Designing an antibody against a Bacillus DUF3221 protein

The target is a DUF3221 domain-containing protein from Bacillus, possibly a single domain of it.

Target sequence: MLLSGCGYKEGDTFIVKENITGGKSIEAYQEAVEEANKDGTLDVGGDIQSVFKGDKVMFLEENKDKGFVLVQYLDGAYEDEQVWIPEEVFKYAVEK

The binder is an antibody Fv, made of heavy (HC) and light (LC) variable domains.

Starting design: VH: QVQLVQSGAEMKKPGSSVKVSCKASGGHFSLHATDWVRQAPGQGLEWMGGIFPISGITKYAEKFQGRLTITADRATNTAYMELSSLRFEDTAIYYCARDIHLFVIIDVFDYWGQGTLVTVSS VL: DIVMTQSPLSLPVTPGEPASISCRSNQSSPKSKGNKNINWYLQRPGQSPQVLIYFLSRRFPGVPDRFSGSGSGTDFTLKISRVEAEDVGVYYCMQALKKSVTFGPGTKVDIK

Modelled complex:
């Protein structure tokens, strides 16, 4: 899945339409995915966190070099927490 | 809504094989892992293995390696398990279950099929 | 291999009273981010399992707040603050770690 350009502005809000995951840091997410590619299961909890269908999130920033976006939960059990999500995954799983 | 519908009950003899299907609807089948869990009569749940259809990644409990094959048909949104060299102790209800997360394997099962009874008897 | 145990294996309950189910794993994951990948499932009589709690303490959407999960290390607990008649069934803890998924033996919750 190829990245398209990120057109989001800080403060844009989205509703999550599919359950996905994010990392507390880009490095934590990348390391966890690399382990999952070897072990077949992504370990969650700690540095990896679910973003659930129906959650409302706010776009904060983009890391264009690594292809991640930072979002903040606006509701739910994780309200006010922040996670990094691959841009291609985020774009697929959310709607304004 | 997401629904997993399994094939019907099977009566099998020792030494034969069984193939159980699990058809998904209402979701993104290829982007969720599908796992298989069985339950022998009066017993608890036993994880068998799973497949992530878009990548083809499979994993199997060590107990079933060599006898269990899990496959997926993305065109029909159907996962399959095939268990060979059946024994009496393979008599169980076999469930398919969907991993909750898109794009990753987390092993949290949000939707389950209705179960398929496989009876192994001579 | 992960071995999960549960205590008690049978739990007669009175509606309105609290209930507690313990789960123990033989394997700690100090280098894994996921000793919190503990799930709880309920299987009501004649039904497929359903998830109640995932990632140690998170309630699945629609699960009543009388259910809570907790724990650390290798010891985990499911609590029901006030048991209702609909809560009967078998409760399974489950741990996913590396390429292995293991259910506990189950705790049968039944009305006295």
């Amino acid at each position: 899945m190829l990245l398209s350009g990120c057109g989001y502005k800080e403060g844009d809000t989205f509703i999550v339409k599919e359950n996905i995951t994010g990392g507390k840091s880009i490095e934590a997410y990348q390391e966890a995915v690399e382990e999952a590619n070897k072990d077949g299961t992504l370990d969650v909890g700690g540095d990896i966190q679910s973003v659930f269908k129906g959650d409302k999130v706010m776009f904060l920033e983009e890391n264009k070099d690594k292809g991640f976006v930072l979002v903040q939960y606006l509701d739910g059990a994780y309200e006010d927490e922040q996670v990094w999500i691959p841009e291609e995954v985020f774009k697929y799983a959310v709607e304004k | 809504q997401v629904q997993l519908v399994q094939s019907g009950a099977e009566m099998k003899k020792p030494g034969s094989s069984v193939k159980v299907s699990c058809k998904a609807s209402g979701g993104h089948f290829s982007l969720h892992a599908t796992d298989w869990v069985r339950q022998a009569p009066g017993q608890g749940l036993e994880w068998m293995g799973g497949i992530f259809p878009i990548s083809g990644i499979t994993k199997y409990a060590e107990k079933f390696q060599g006898r269990l094959t899990i496959t997926a048909d993305r065109a029909t949104n159907t996962a399959y398990m095939e268990l060979s060299s059946l024994r009496f102790e393979d008599t169980a209800i076999y469930y398919c279950a969907r991993d909750i997360h898109l794009f990753v394997i987390i092993d949290v099962f949000d939707y389950w099929g209705q179960g398929t009874l496989v009876t192994v008897s001579s | 291999d992960i071995v999960m145990t549960q205590s008690p294996l049978s739990l007669p309950v009175t509606p309105g009273e609290p209930a507690s189910i313990s789960c123990r794993s033989n394997q700690s994951s100090p280098k894994s981010k996921g000793n919190k990948n503990i799930n709880w499932y309920l299987q009501r009589p004649g039904q497929s399992p359903q998830v109640l709690i995932y990632f140690l303490s998170r309630r699945f959407p629609g699960v009543p707040d009388r259910f809570s999960g907790s724990g650390s290390g290798t010891d985990f607990t499911l609590k029901i603050s006030r048991v209702e008649a609909e809560d009967v069934g078998v409760y399974y803890c489950m741990q996913a770690l590396k390429k292995s998924v293991t259910f506990g033996p189950g705790t049968k919750v039944d009305i006295k």

The site spans target residues Glu18 to Thr21, a mostly loop stretch from Asn37 to Gly46, Ser50 and Phe52, and helical Val89 and Tyr92. The binder meets it mainly through CDR-H3. Numbering is sequential along each chain, rather than by an antibody scheme, and residues without HC or LC belong to the target. Every structure and effect reported here is computed, not measured. Each candidate is built on and compared with the current lead, initially the starting design.

Problem: Suppose HC His101Phe is introduced into CDR-H3. What happens to predicted binding?

Solution: It improves greatly. HC His101 packs on Asn19 and Ile20 and hydrogen-bonds to Ser50 and the Ile20 backbone. Phenylalanine gives up those bonds but keeps the packing, extending it to Thr21, Ser50 and Phe52. This spot seems to reward a broad nonpolar ring over a polar one. The candidate becomes the current lead.

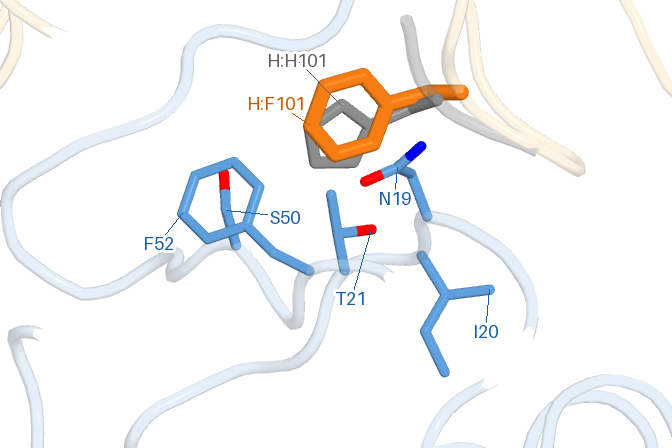
HC His101Phe beside target Asn19, Ile20, Thr21, Ser50 and Phe52, with the old side chain gray, the new one orange and the target's residues blue. Dashes in these pictures mark polar contacts in a single prediction; the text follows the consensus of the predictions, so the two can differ.

Problem: Is the HC Ile105Leu candidate predicted to be better, worse or tied?

Solution: Much worse. HC Ile105, in CDR-H3, packs on Gly40 and Thr41 and shares a backbone hydrogen bond with Leu42. Leucine loses only the Thr41 contact, which hardly explains so large a drop. Perhaps isoleucine's branch near the backbone helps hold the loop's extended shape. The current lead stands.

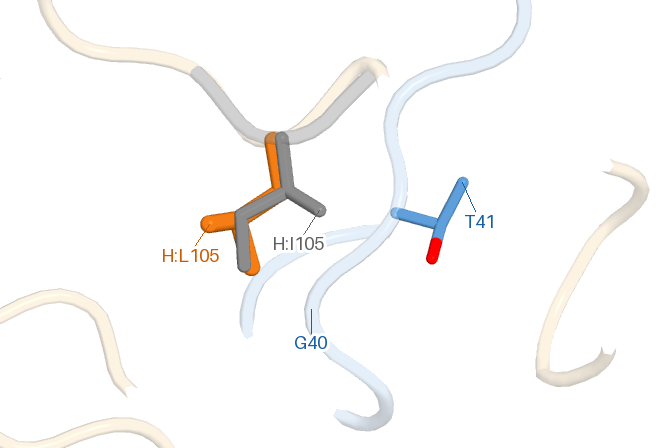
HC Ile105Leu beside target Gly40 and Thr41.

Problem: Is the binder expected to bind better with HC Lys59Asn/Ile105Asn and LC Asn35Trp/Lys99His?

Solution: No, far worse. In CDR-H2, HC Asn59 loses lysine's hydrogen bond to Thr41, and the LC Lys98 backbone lets go of Thr41 too. In CDR-L1, LC Trp35 finds no stable contact where asparagine grazed the target. HC Asn105 keeps isoleucine's contacts and adds a hydrogen bond to the Gly40 backbone, while LC His99 in CDR-L3 gains one to Asp39. The weakened hold on Thr41 may outweigh these gains, but no substitution is isolated. None is kept.

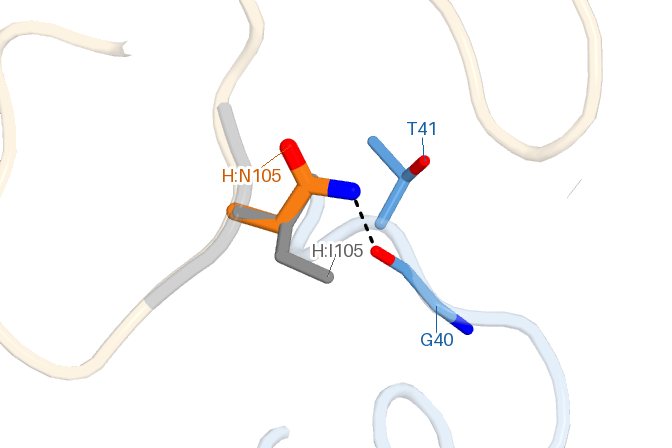
HC Ile105Asn beside target Gly40 and Thr41.

Problem: How would HC Ile106Gly and LC Lys99Arg together change the modelled interaction?

Solution: They would weaken it sharply. HC Ile106 in CDR-H3 packs on Leu42, whereas glycine makes no lasting contact and may loosen the loop. LC Arg99 only brushes Asp39, as lysine does, so the missing HC side chain is the likelier cause. A new salt bridge from LC Arg58 to Asp55 does not rescue the candidate, which is dropped.

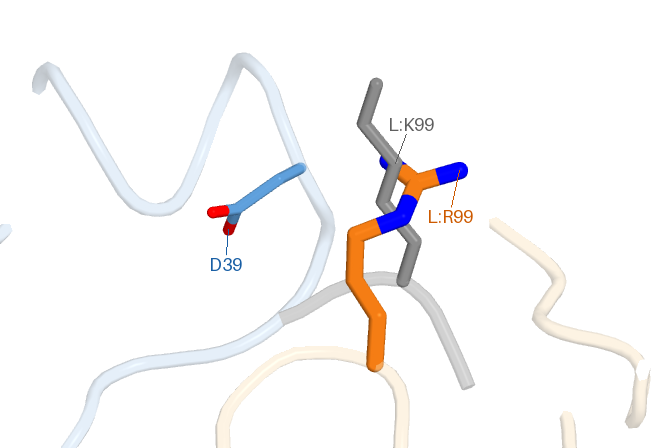
LC Lys99Arg beside target Asp39.

Problem: Is HC His28Asn a predicted gain or loss for binding?

Solution: Seemingly neither. HC His28 in CDR-H1 hydrogen-bonds to Glu18 and Tyr92 and packs on Tyr92. Asparagine preserves the Tyr92 contacts and loses the Glu18 bond, suggesting that this bond contributes little. Histidine stays.

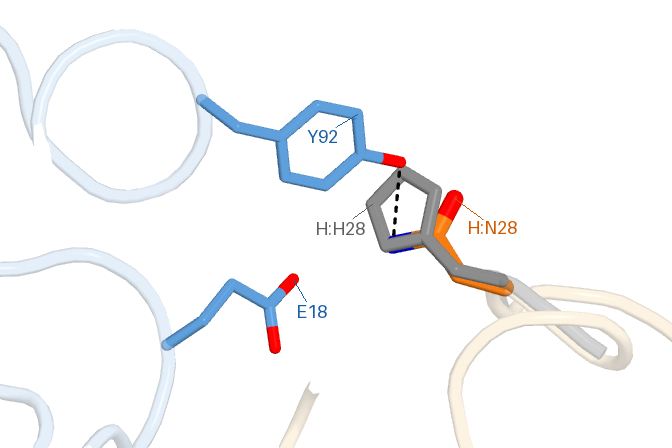
HC His28Asn beside target Glu18 and Tyr92.

Problem: Suppose HC Leu31Ile/Phe103Val and LC Ser32Val/Leu97Tyr are introduced. What happens to predicted binding?

Solution: It weakens severely, and the candidate has no reliable placement on the target. In the current lead, HC Leu31 rests on Tyr92 and HC Phe103 on Val89 and Tyr92, while LC Ser32 and LC Leu97 skim Asp43 and Thr41, respectively. Without trustworthy new contacts, the cause cannot be assigned. The set is discarded.

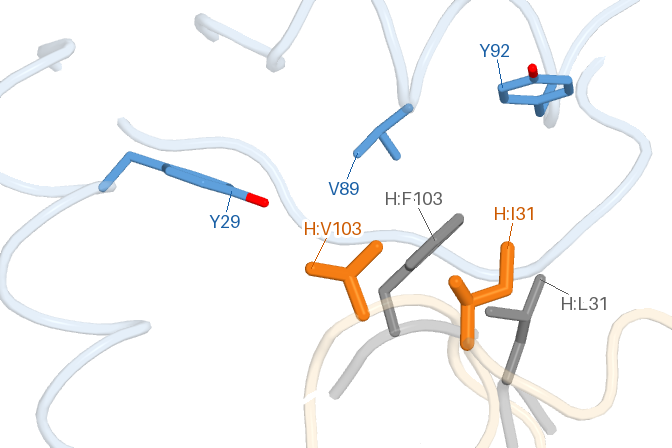
HC Phe103Val/Leu31Ile beside target Tyr29, Val89 and Tyr92.

Problem: Is the candidate with HC Ile106Thr and LC Phe55Tyr predicted to be better, worse or tied?

Solution: Better. The binder shifts, and HC Thr106 packs on Val44 where isoleucine met Leu42. In CDR-L2, LC Phe55 lies against Val44 and Phe52, whereas tyrosine lies along Asp43, Val44 and Gly45, a partly polar surface that may suit its hydroxyl. LC Lys31 gains a salt bridge to Asp39, although HC Ile105 loses its packing on Gly40 and Thr41. The credit cannot be divided, and both substitutions enter the current lead.

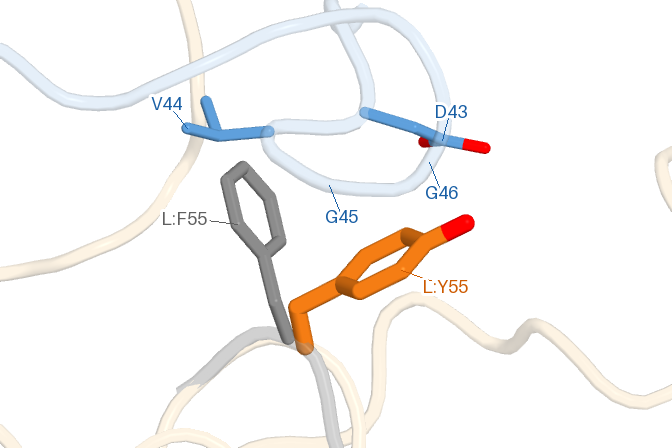
LC Phe55Tyr beside target Asp43, Val44, Gly45 and Gly46, with the old binder laid onto the new pose.

Problem: Is the binder expected to bind better with HC Phe101Asn/Asp107Asn and LC Gly34Arg/Tyr55Phe?

Solution: No, much worse. The pose moves, and HC Asn101 replaces the ring's broad packing with only Asn19 packing and a hydrogen bond to Thr21. HC Asn107 keeps aspartate's hydrogen bond to Thr41 but not its packing. LC Phe55 retains only Val44, and LC Arg34 scarcely reaches the target, which glycine did not hold either. Losing the HC ring is a plausible main cause, given its earlier benefit. The current lead is unchanged.

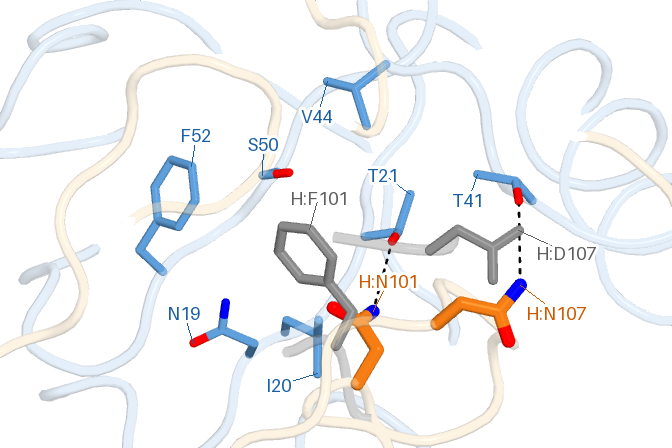
HC Phe101Asn/Asp107Asn beside target Asn19, Ile20, Thr21, Thr41, Val44, Ser50 and Phe52.

Problem: How would HC Thr106Asn and LC Tyr55Ala together change the modelled interaction?

Solution: They would weaken it greatly. HC Asn106 trades Val44 packing for a hydrogen bond to the Leu42 backbone. LC Ala55 is too short to cover Asp43 to Gly45 and merely grazes Val44. LC Lys31 also loses its salt bridges to Asp39 and Asp43. Uncovering this loop from both chains probably costs more than the new bond returns. Neither substitution is kept.

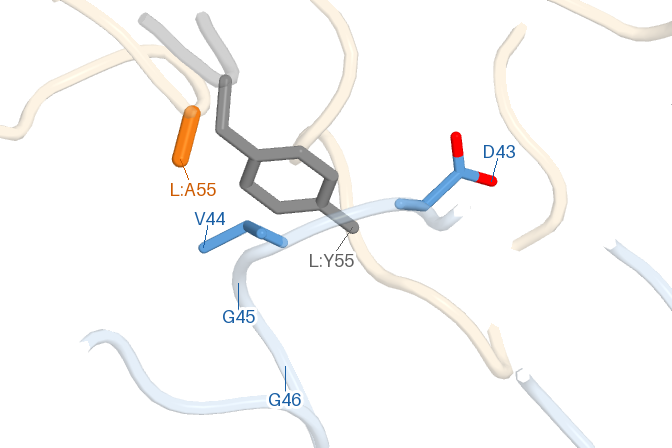
LC Tyr55Ala beside target Asp43, Val44, Gly45 and Gly46.

Problem: Is HC Leu102Ser/Phe103Ile a predicted gain or loss?

Solution: Seemingly a loss. In CDR-H3, HC Leu102 packs on Glu18, Ile20 and Tyr92, but serine keeps only its backbone hydrogen bond with Asn19. HC Ile103 still meets Val89 but, unlike phenylalanine, misses Tyr92. Reduced nonpolar cover over Ile20 and Tyr92 is a likely explanation. The current lead stands.

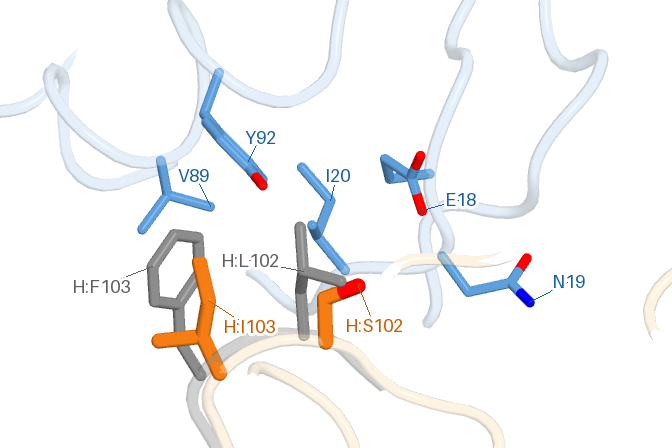
HC Leu102Ser/Phe103Ile beside target Glu18, Asn19, Ile20, Val89 and Tyr92.

Problem: Suppose HC Thr106Trp is introduced. What happens to predicted binding?

Solution: It falls steeply, and no dependable pose emerges. HC Thr106 sits against Val44, and tryptophan's double ring is probably too large for that space, although no clash can be confirmed. Threonine stays.

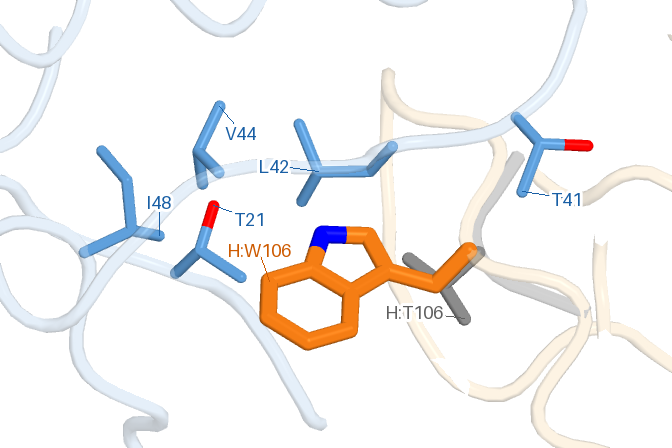
HC Thr106Trp beside target Thr21, Thr41, Leu42, Val44 and Ile48.

Problem: Is the candidate with HC Ile100Thr/Phe103Gly/Thr106Ile and LC Lys33His predicted to be better, worse or tied?

Solution: Better. The binder repositions. HC Thr100 in CDR-H3 gives up isoleucine's Phe52 contact but adds a hydrogen bond to its packing on Asn19. HC Ile106 moves back from Val44 to Leu42, and LC His33 in CDR-L1 packs on Gly45 where lysine had no stable partner. HC Gly103 abandons Tyr92 and only skims Val89, but HC Leu102 now reaches Val89. HC Arg98 forms a salt bridge with Glu18 as HC His28 leaves it. Removing the ring may let the loop reseat, though the gain belongs to the whole set. This becomes the current lead.

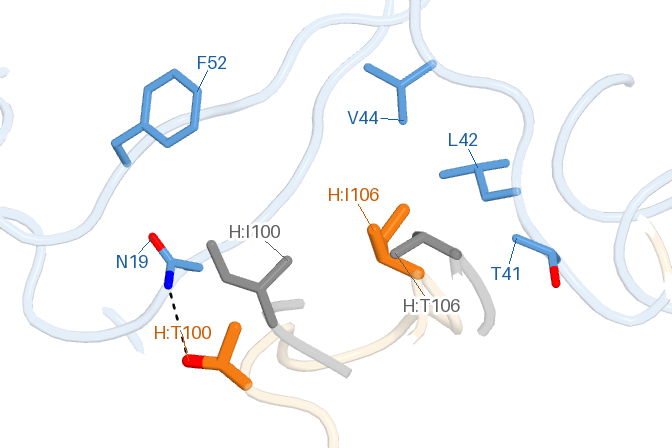
HC Thr106Ile/Ile100Thr beside target Asn19, Thr41, Leu42, Val44 and Phe52.

Problem: Is the binder expected to bind better with HC Ile57Thr and LC Lys31Arg/Asn35Trp/Lys99His?

Solution: No, far worse. In CDR-H2, HC Thr57 retains little of isoleucine's packing on Asn37, and LC Trp35 loses asparagine's contact with Val44. LC Arg31 adds a salt bridge to Asp43, while LC His99 still packs on Asp39 and bonds to its backbone. The lost packing may be responsible. LC Asn35Trp/Lys99His has now appeared in two poor candidates, but never alone. The set is dropped.

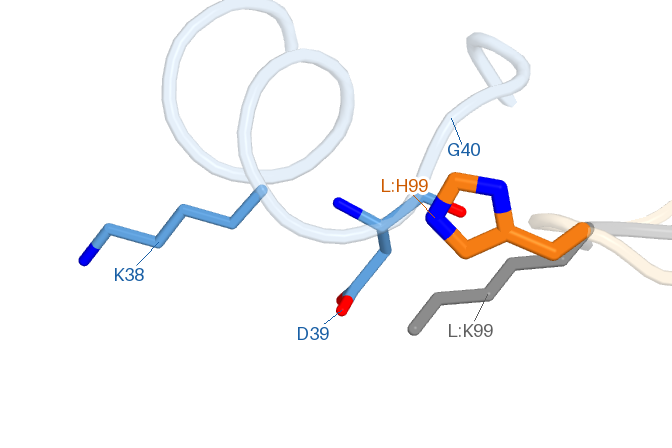
LC Lys99His beside target Lys38, Asp39 and Gly40.

Problem: How would HC His28Asp change the modelled interaction?

Solution: It would weaken it. Aspartate loses histidine's packing on Tyr92 and puts a negative charge near Glu18. Since similarly sized, neutral asparagine was tolerated in an earlier lead, repulsion is a reasonable inference. Histidine stays.

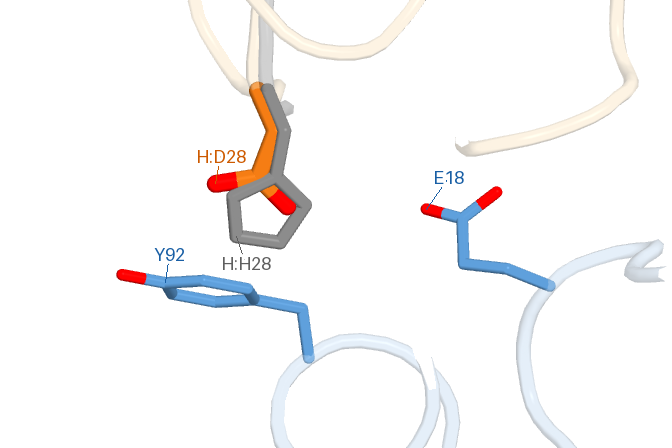
HC His28Asp beside target Glu18 and Tyr92.

Problem: Are HC Leu102Phe and LC Arg58Val together a predicted gain or loss?

Solution: Seemingly a large loss. HC Phe102 keeps all of leucine's contacts and adds Ala93, and LC Val58 in CDR-L2 packs on Phe52 as arginine does. Elsewhere, however, HC Leu31 leaves Tyr92, and hydrogen bonds from LC Tyr55 to Ser50 and from the LC Lys99 backbone to Asp39 disappear. The larger ring may push the interface out of register, though the LC change could contribute. Neither is kept.

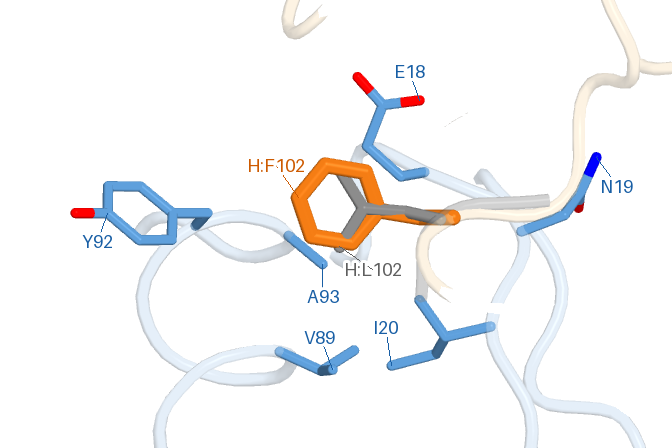
HC Leu102Phe beside target Glu18, Asn19, Ile20, Val89, Tyr92 and Ala93.

The best design overall carries HC Ile100Thr/His101Phe/Phe103Gly and LC Lys33His/Phe55Tyr, with HC Ile106 restored. Its interface is confidently modelled, and it is predicted to bind far better than the starting design.

Final design: VH: QVQLVQSGAEMKKPGSSVKVSCKASGGHFSLHATDWVRQAPGQGLEWMGGIFPISGITKYAEKFQGRLTITADRATNTAYMELSSLRFEDTAIYYCARDTFLGVIIDVFDYWGQGTLVTVSS VL: DIVMTQSPLSLPVTPGEPASISCRSNQSSPKSHGNKNINWYLQRPGQSPQVLIYYLSRRFPGVPDRFSGSGSGTDFTLKISRVEAEDVGVYYCMQALKKSVTFGPGTKVDIK

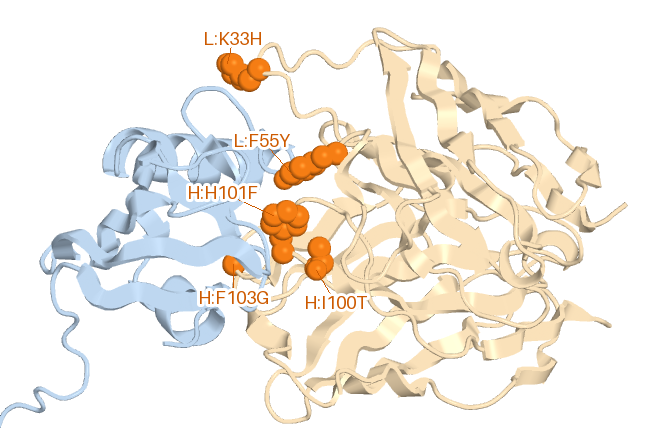
The whole final complex, with the target pale blue, the binder pale orange and side chains that differ from the start as orange spheres.

The predictions favor a CDR-H3 that forms backbone hydrogen bonds with Asn19 and Leu42 and fits nonpolar side chains around them. The clearest preferences are phenylalanine at HC 101, against Asn19 to Thr21, and isoleucine at HC 105, against Gly40 and Thr41. Evidence from combined substitutions supports leucine at HC 102, over Ile20, Val89 and Tyr92, and a compact branched residue, isoleucine or threonine, at HC 106. It also supports small polar threonine at HC 100 and tyrosine at LC 55, near Ser50 and Phe52, while HC 103 can do without a ring in the final setting. Around this core, favored designs keep hydrogen bonds to Thr41 from HC Lys59 and HC Asp107, and the best sets HC Arg98 against Glu18.

The predictions argue against a negative charge at HC 28, leucine at HC 105 and tryptophan at HC 106. Less certainly, they discourage glycine or asparagine at HC 106, serine or phenylalanine at HC 102, tryptophan at LC 35 and alanine at LC 55. On this target, an added hydrogen bond seldom appears to repay the loss of well-fitted packing.